Engineer: A tryptophan sits on a strand at this site, in a sequence from an Enterobacteriaceae autotransporter with an outer membrane beta-barrel domain. The binder is a nanobody, and each chain is numbered sequentially.

Target: APANVANLQADTLSARQDAVRLSENDKGGVWIQYFGGKQKHTTAGNASYDLDVNGVMLGGDTRFMTEDGSWLAGVEMSSAKGDMTTMQSKGDTEGYSFHAYLSRQYN

Starting nanobody: DVQLVESGGGLVQPGGSLRLSCAASGRTFSLIVMGWFRQAPGKAREFVVAITKDGLSIDAVSLEGRFTISRDNAKNTVYLQINSLRPEDTAVYYCASYRNGPSIRLDRVESVAYWGQGTLVTVSS

Co-folded model of the target and the binder:
Amino acid sequence: APANVANLQADTLSARQDAVRLSENDKGGVWIQYFGGKQKHTTAGNASYDLDVNGVMLGGDTRFMTEDGSWLAGVEMSSAKGDMTTMQSKGDTEGYSFHAYLSRQYN
Amino acid sequence: DVQLVESGGGLVQPGGSLRLSCAASGRTFSLIVMGWFRQAPGKAREFVVAITKDGLSIDAVSLEGRFTISRDNAKNTVYLQINSLRPEDTAVYYCASYRNGPSIRLDRVESVAYWGQGTLVTVSS
Repeated sequence: APANVANLQADTLSARQDAVRLSENDKGGVWIQYFGGKQKHTTAGNASYDLDVNGVMLGGDTRFMTEDGSWLAGVEMSSAKGDMTTMQSKGDTEGYSFHAYLSRQYN
Repeated sequence: DVQLVESGGGLVQPGGSLRLSCAASGRTFSLIVMGWFRQAPGKAREFVVAITKDGLSIDAVSLEGRFTISRDNAKNTVYLQINSLRPEDTAVYYCASYRNGPSIRLDRVESVAYWGQGTLVTVSS
């Protein structure tokens, strides 16, 4: 469950960075992105469990242009909760993140 | 529909503090992300701070942490604490409820679904 939350957090940040890079006029800004969903998992013994992840990521970034591309610099923080349910039990987990990011885009 | 009513504005001296309130009514179950904007005379309306239903918040970096948002979901009320007030903080302050969605640009006025009518904060020497 923690690894699944961390992957969702990483994917969410990557999607934000891509969204800014794909628009020539986007100079960054203050943003929020919700992420998550329900996942069903089956183990090798055909036991199953539900994982329900709900998360939110907030961030701020700025894009500055150079002769041959741009840079994107920013920070994010996030909180996510995963609820795990089996036929015999319930559990939950929480994931938090904070990242600074700096990336370069070439023309 | 949602109605937002701000209160708490007034005249304060530099270095002072002020607490604004925003009471929401109507379809308050739909209020997920709330925030504050401000508009100084002759300037565009600008982002101050936003808060999620779960209390996670982010502010404009230029405000140097002087603005703190909080919310009381049971009372459907959002608060803005403004500390170390400066003359440049003079503005009409607007409570905002953002359009719901998985991705929101919080510093863009186009992201706001409902605005309050505003409350004036004047910082004078």

How do they meet?

Analyst: Nothing here is measured: the structures are predictions, and each effect is judged by a computed interface score. The nanobody's CDR3 pairs backbone to backbone with the target strand from Val30 to Tyr34, which includes that tryptophan, Trp31. Its CDR2 covers the target's Leu58 and Met77, while framework Phe47 rests on target Val30.

Engineer: What does the swap I32K in the nanobody's CDR1 do?

Analyst: The variant is superior by the score and becomes the incumbent, the design to beat. Both isoleucine and lysine only graze the target's Tyr34, so the contacts don't explain the gain.

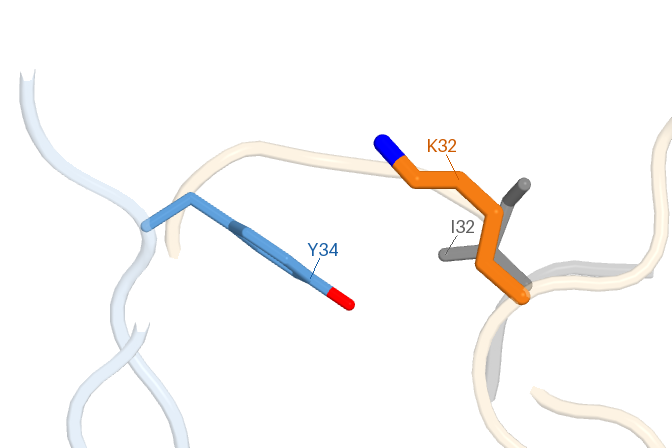
I32K beside target Tyr34, with the old side chain gray, the new one orange and target residues blue. Dashes in these pictures mark polar contacts in a single prediction; the text goes by what most predictions agree on, which may be fewer bonds.

Engineer: And S103L with R108N, both in CDR3?

Analyst: The calculation strongly disfavors them, and no reliable pose emerges. In the incumbent, Ser103 lightly touches the target's Ile32 and Gln33, and Arg108 its Asp26. Losing a small hydroxyl side chain or a positive charge could matter, but the effects can't be separated.

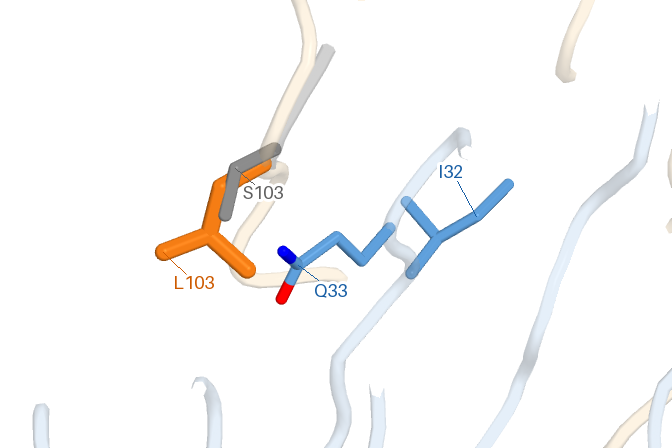
S103L with target Ile32 and Gln33.

Engineer: How about S57G in CDR2?

Analyst: The modelled interaction gets weaker. Serine and glycine both just brush the target's Leu58 and Met77. Glycine may loosen the loop, though the contacts show no cause.

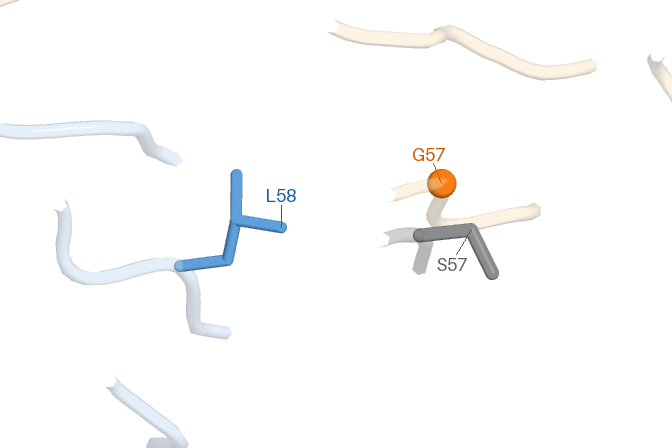
S57G near target Leu58.

Engineer: What if L56K in CDR2 comes with I104L in CDR3?

Analyst: That variant is inferior by the score. Leu56 packs against the target's Leu58 and Met77, whereas lysine only skims Leu58, Ser79 and Tyr96. Leu104 preserves isoleucine's packing and backbone hydrogen bonding with target Ile32. A charge replacing greasy contact is the likelier cause, though it isn't isolated.

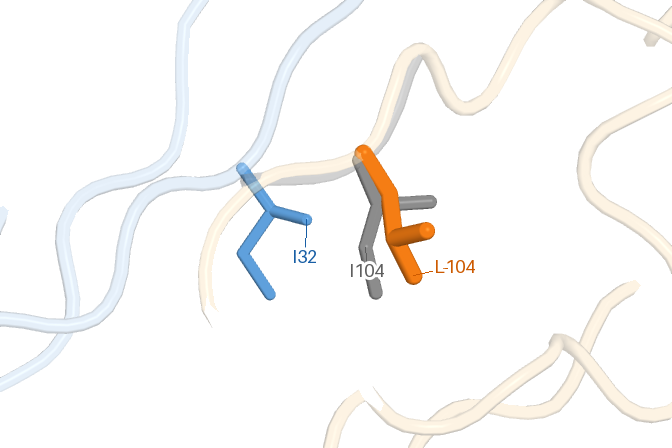
I104L against target Ile32.

Engineer: Suppose that CDR2 position takes a ring, L56W?

Analyst: The score is about level, so leucine stays. Tryptophan still covers the target's Leu58 and Met77 and extends to Ser78, Ser79 and Tyr96, but the nanobody's Thr52 loses its packing on Leu58. The gain and loss may cancel.

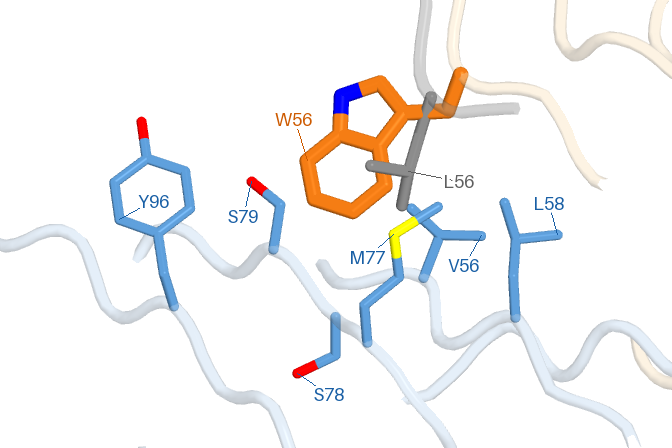
L56W among target Val56, Leu58, Met77, Ser78, Ser79 and Tyr96.

Engineer: What about V33I in CDR1 plus R105M in CDR3?

Analyst: The modelled interaction gets much weaker, with no dependable pose. The incumbent's Val33 lies against target Tyr34, and its Arg105 forms a salt bridge with target Asp26 while sitting near the like-charged Arg16. This pair alone can't show which swap is responsible.

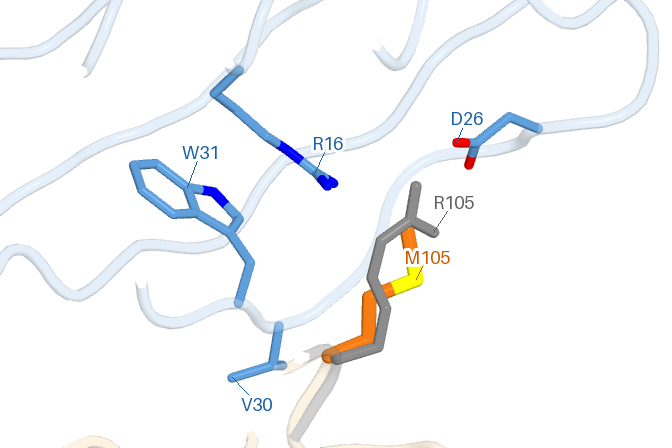
R105M laid onto the incumbent's pose, with target Arg16, Asp26, Val30 and Trp31.

Engineer: How do K32W in CDR1 and S57L in CDR2 fare?

Analyst: They are far inferior by the score, and the binder's placement becomes uncertain. Lys32 has only slight contact with target Tyr34, as does Ser57 with Leu58 and Met77. Larger hydrophobic side chains might disturb the loops, but those faint contacts don't settle it.

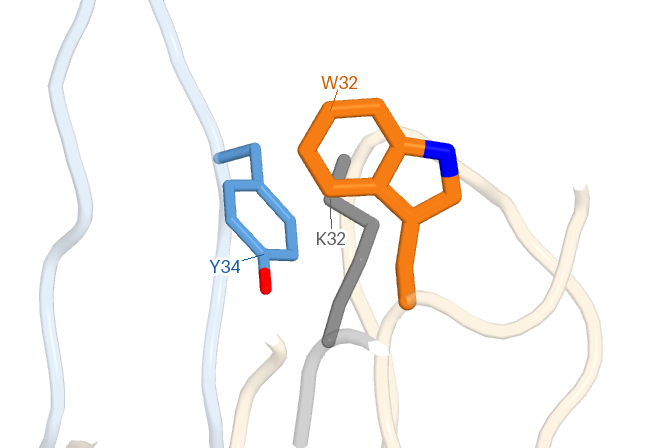
K32W beside target Tyr34.

Engineer: What does R105M do alone?

Analyst: The calculation has no real preference, and the incumbent stands. Methionine gives up the salt bridge to target Asp26, but escapes the repulsion from Arg16 and packs against Arg16, Gly29 and Trp31. The nanobody's Arg108 also gains a hydrogen bond to the target's Gly28 backbone. That even trade points to V33I, alone or in combination, as the earlier problem.

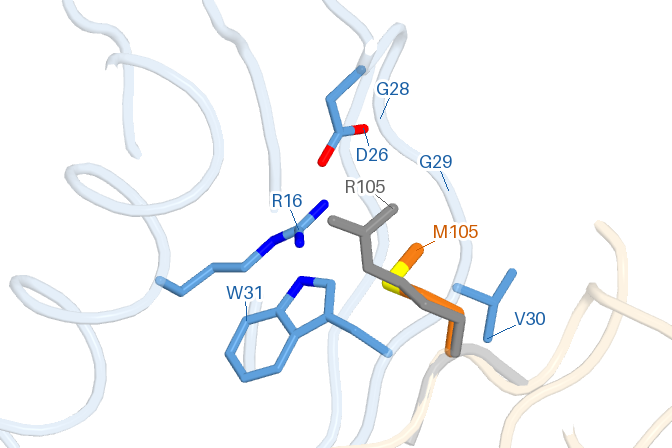
R105M with target Arg16, Asp26, Gly28, Gly29, Val30 and Trp31.

Engineer: And V33R in CDR1 with L56V in CDR2?

Analyst: Heavily disfavored, with no trustworthy pose. A long, charged side chain replaces the valine against target Tyr34, and a shorter one replaces the leucine on Leu58 and Met77. Either could spoil the hydrophobic fit.

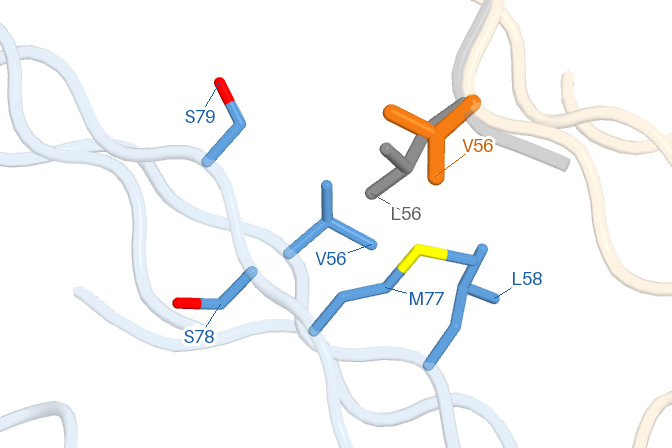
L56V laid onto the incumbent's pose, with target Val56, Leu58, Met77, Ser78 and Ser79.

Engineer: What happens on reversing the CDR3 charge with R105D?

Analyst: The modelled interaction is essentially unchanged, so arginine remains. Aspartate forms a salt bridge with the target's Arg16 in place of arginine's bridge to Asp26. With opposite charges flanking this spot, either sign probably meets both a partner and a repelling neighbour.

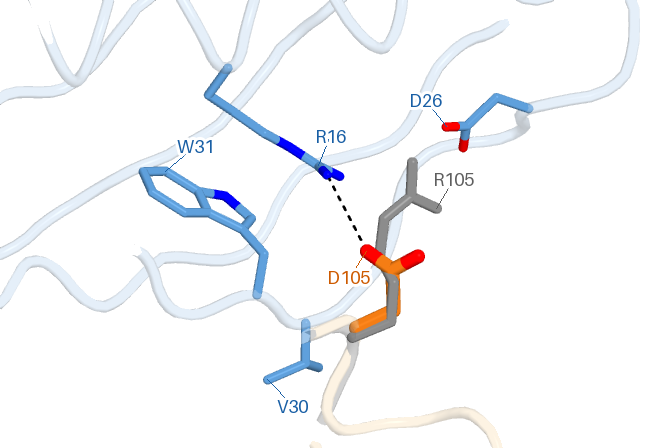
R105D with target Arg16, Asp26, Val30 and Trp31.

Engineer: What about the CDR3 neighbours L106S and D107Q?

Analyst: By the score they are far inferior, and the prediction finds no convincing pose. Leu106 pairs with the backbone of target Val30 and packs against Val30, Trp31 and Ile32. Asp107 lies against Gly29 and Val30 and hydrogen-bonds to the Val30 backbone. Serine would strip away hydrophobic cover, and glutamine could displace that bond.

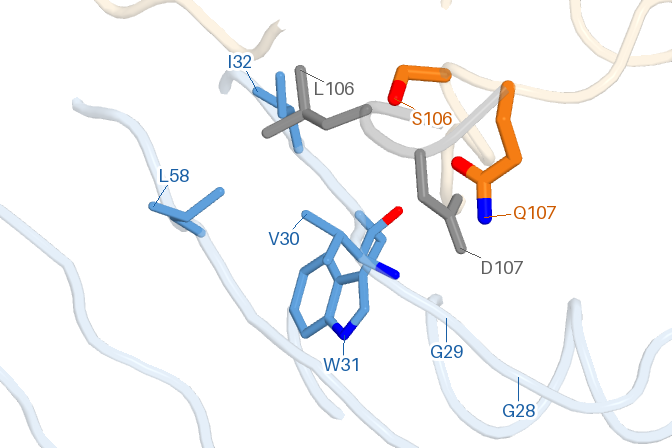
L106S and D107Q with target Gly28 through Ile32 and Leu58.

Engineer: How does D54E in CDR2 do alongside R105Y in CDR3?

Analyst: The modelled interaction gets stronger, and both swaps enter the incumbent. Tyr105 hydrogen-bonds to the target's Arg16 and Asp26, and packs against them as well as Gly28, Gly29 and Trp31. The nanobody's Arg108 gains a hydrogen bond to the Gly28 backbone, while its Leu106 loses packing on Trp31. Glu54 just reaches target Val56, where aspartate had no steady contact. A neutral ring whose hydroxyl can both donate and accept plausibly suits the mixed charges, but Glu54 may share the credit.

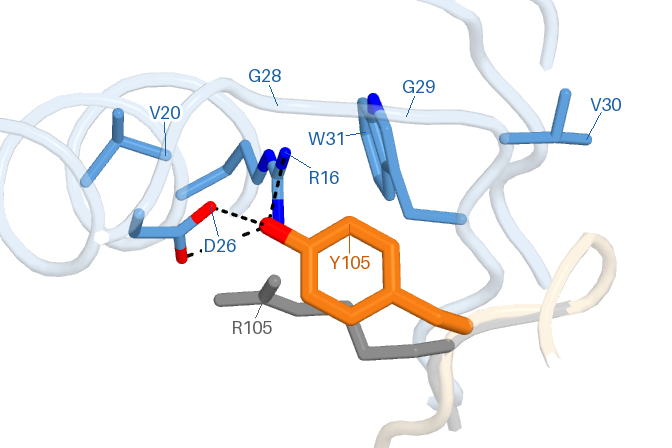
R105Y with target Arg16, Val20, Asp26, Gly28, Gly29, Val30 and Trp31.

Engineer: And V33W in CDR1 with P102I in CDR3?

Analyst: The calculation is strongly against them and yields no settled pose. Val33 now lightly touches the target's Ile32 and Tyr34, and Pro102 pairs with the Tyr34 backbone. Tryptophan may crowd the strand, or the loop may need proline's rigidity.

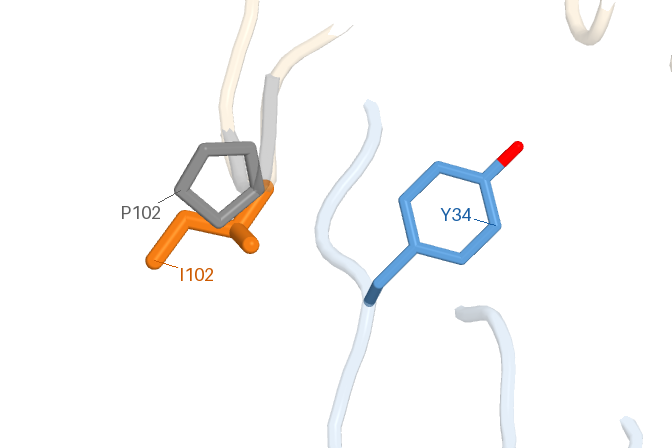
P102I laid onto the incumbent's pose, beside target Tyr34.

Engineer: What comes of I104P and Y105I in CDR3?

Analyst: The modelled interaction weakens sharply, leaving no credible pose. Ile104 packs against target Ile32 and pairs with its backbone, and proline lacks the amide hydrogen used in such pairing. Isoleucine at 105 also can't reproduce tyrosine's hydrogen bonds to the target's Arg16 and Asp26. Both losses could contribute.

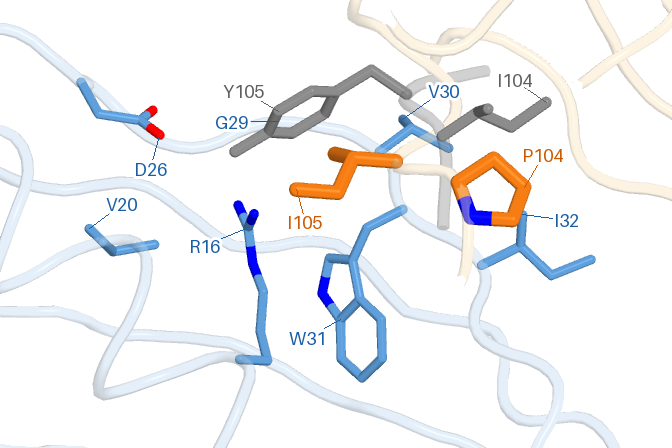
I104P and Y105I with target Arg16, Val20, Asp26 and Gly29 through Ile32.

Engineer: What about G101L with I104L, also in CDR3?

Analyst: This variant is favored and takes over as the incumbent. Leu101, like glycine, only grazes target Tyr34. Leu104 keeps the backbone pairing with target Ile32 but loses the packing. Between them, the nanobody's Pro102 backbone gains a hydrogen bond to target Gln33, and Ser103 bonds to Gln33 and the Ile32 backbone. The loop may sit better along the strand, though neither swap is isolated. I104L's presence here adds to the suspicion of L56K in their earlier pairing.

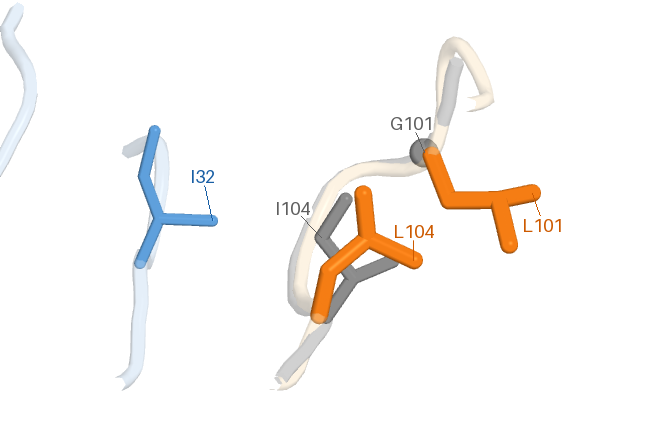
I104L and G101L, with target Ile32 drawn.

Engineer: How does V33W in CDR1 fare with R108S in CDR3?

Analyst: It is far inferior by the score, with no reliable placement. Tryptophan adds bulk where Val33 brushes the target's Ile32 and Tyr34, and serine probably can't reach the Gly28 backbone that Arg108 bonds to. Every variant enlarging Val33 fares badly, though always with a second swap.

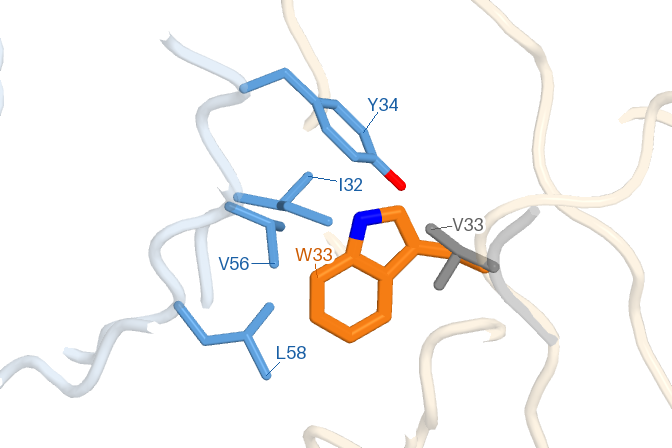
V33W laid onto the incumbent's pose, with target Ile32, Tyr34, Val56 and Leu58.

Engineer: And T52I alone, in CDR2?

Analyst: The modelled interaction gets much weaker. Threonine packs against target Leu58, whereas isoleucine meets target Ile32, as Leu104 now does too. Packing disappears between the nanobody's Phe47 and target Val30, Glu54 and target Val56, and Leu56 and target Ser78. The larger side chain seems to shift the binder out of place.

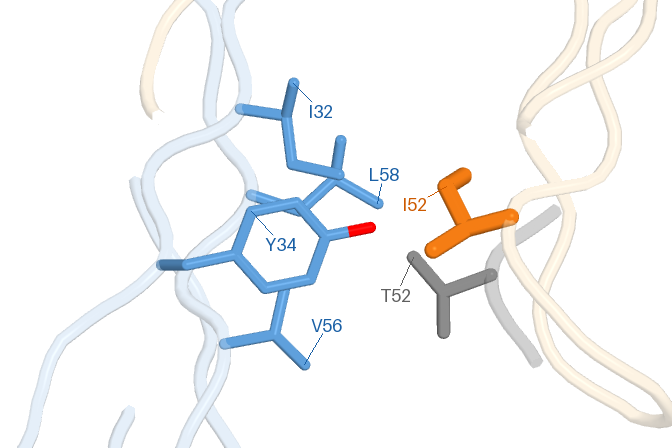
T52I among target Ile32, Tyr34, Val56 and Leu58.

Engineer: What does L106F in CDR3 do?

Analyst: The calculation strongly disfavors it and gives no firm pose. Leucine packs against the target's Val30 and Ile32 while pairing with the Val30 backbone. Phenylalanine is hydrophobic too, so the likely trouble is a broad, rigid ring that doesn't fit there.

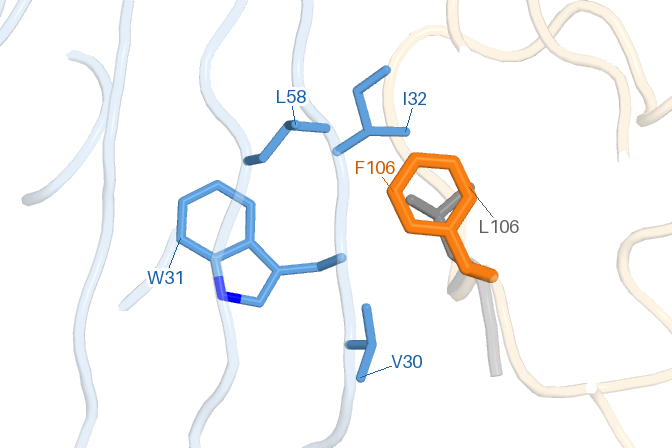
L106F with target Val30, Trp31, Ile32 and Leu58.

Engineer: Which design comes out best overall?

Analyst: The one carrying I32K, D54E, G101L, I104L and R105Y. It is far superior to the start by the score, and its interface is confidently predicted.

Final nanobody: DVQLVESGGGLVQPGGSLRLSCAASGRTFSLKVMGWFRQAPGKAREFVVAITKEGLSIDAVSLEGRFTISRDNAKNTVYLQINSLRPEDTAVYYCASYRNLPSLYLDRVESVAYWGQGTLVTVSS

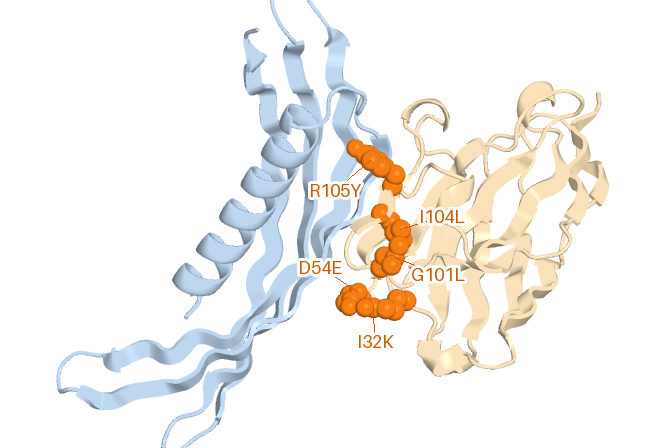
The final complex, with the target pale blue, the binder pale orange and side chains that differ from the start as orange spheres.

Engineer: So what does this target want from a binder?

Analyst: The predictions favor a CDR3 that pairs along the target's Val30 to Tyr34 strand through Pro102, Leu104 and Leu106, supported by hydrogen bonds from Ser103, Asp107 and Arg108. Position 106 appears to need leucine's size and shape. At 105, the favored design has a polar aromatic ring that bridges the target's Arg16 and Asp26 and rests on Trp31, while methionine or a reversed charge merely breaks even.

On the hydrophobic patch around target Val30, Leu58 and Met77, they favor the nanobody's Phe47 and Ile58, a compact Thr52, and a sizeable nonpolar residue at 56. Lysine is preferred to isoleucine at binder position 32, for unclear reasons. The calculation argues against isoleucine at 52, glycine at 57 and phenylalanine at 106. From paired swaps only, it also suggests avoiding extra bulk at 33, charge at 56, proline at 104 and the loss of Arg108.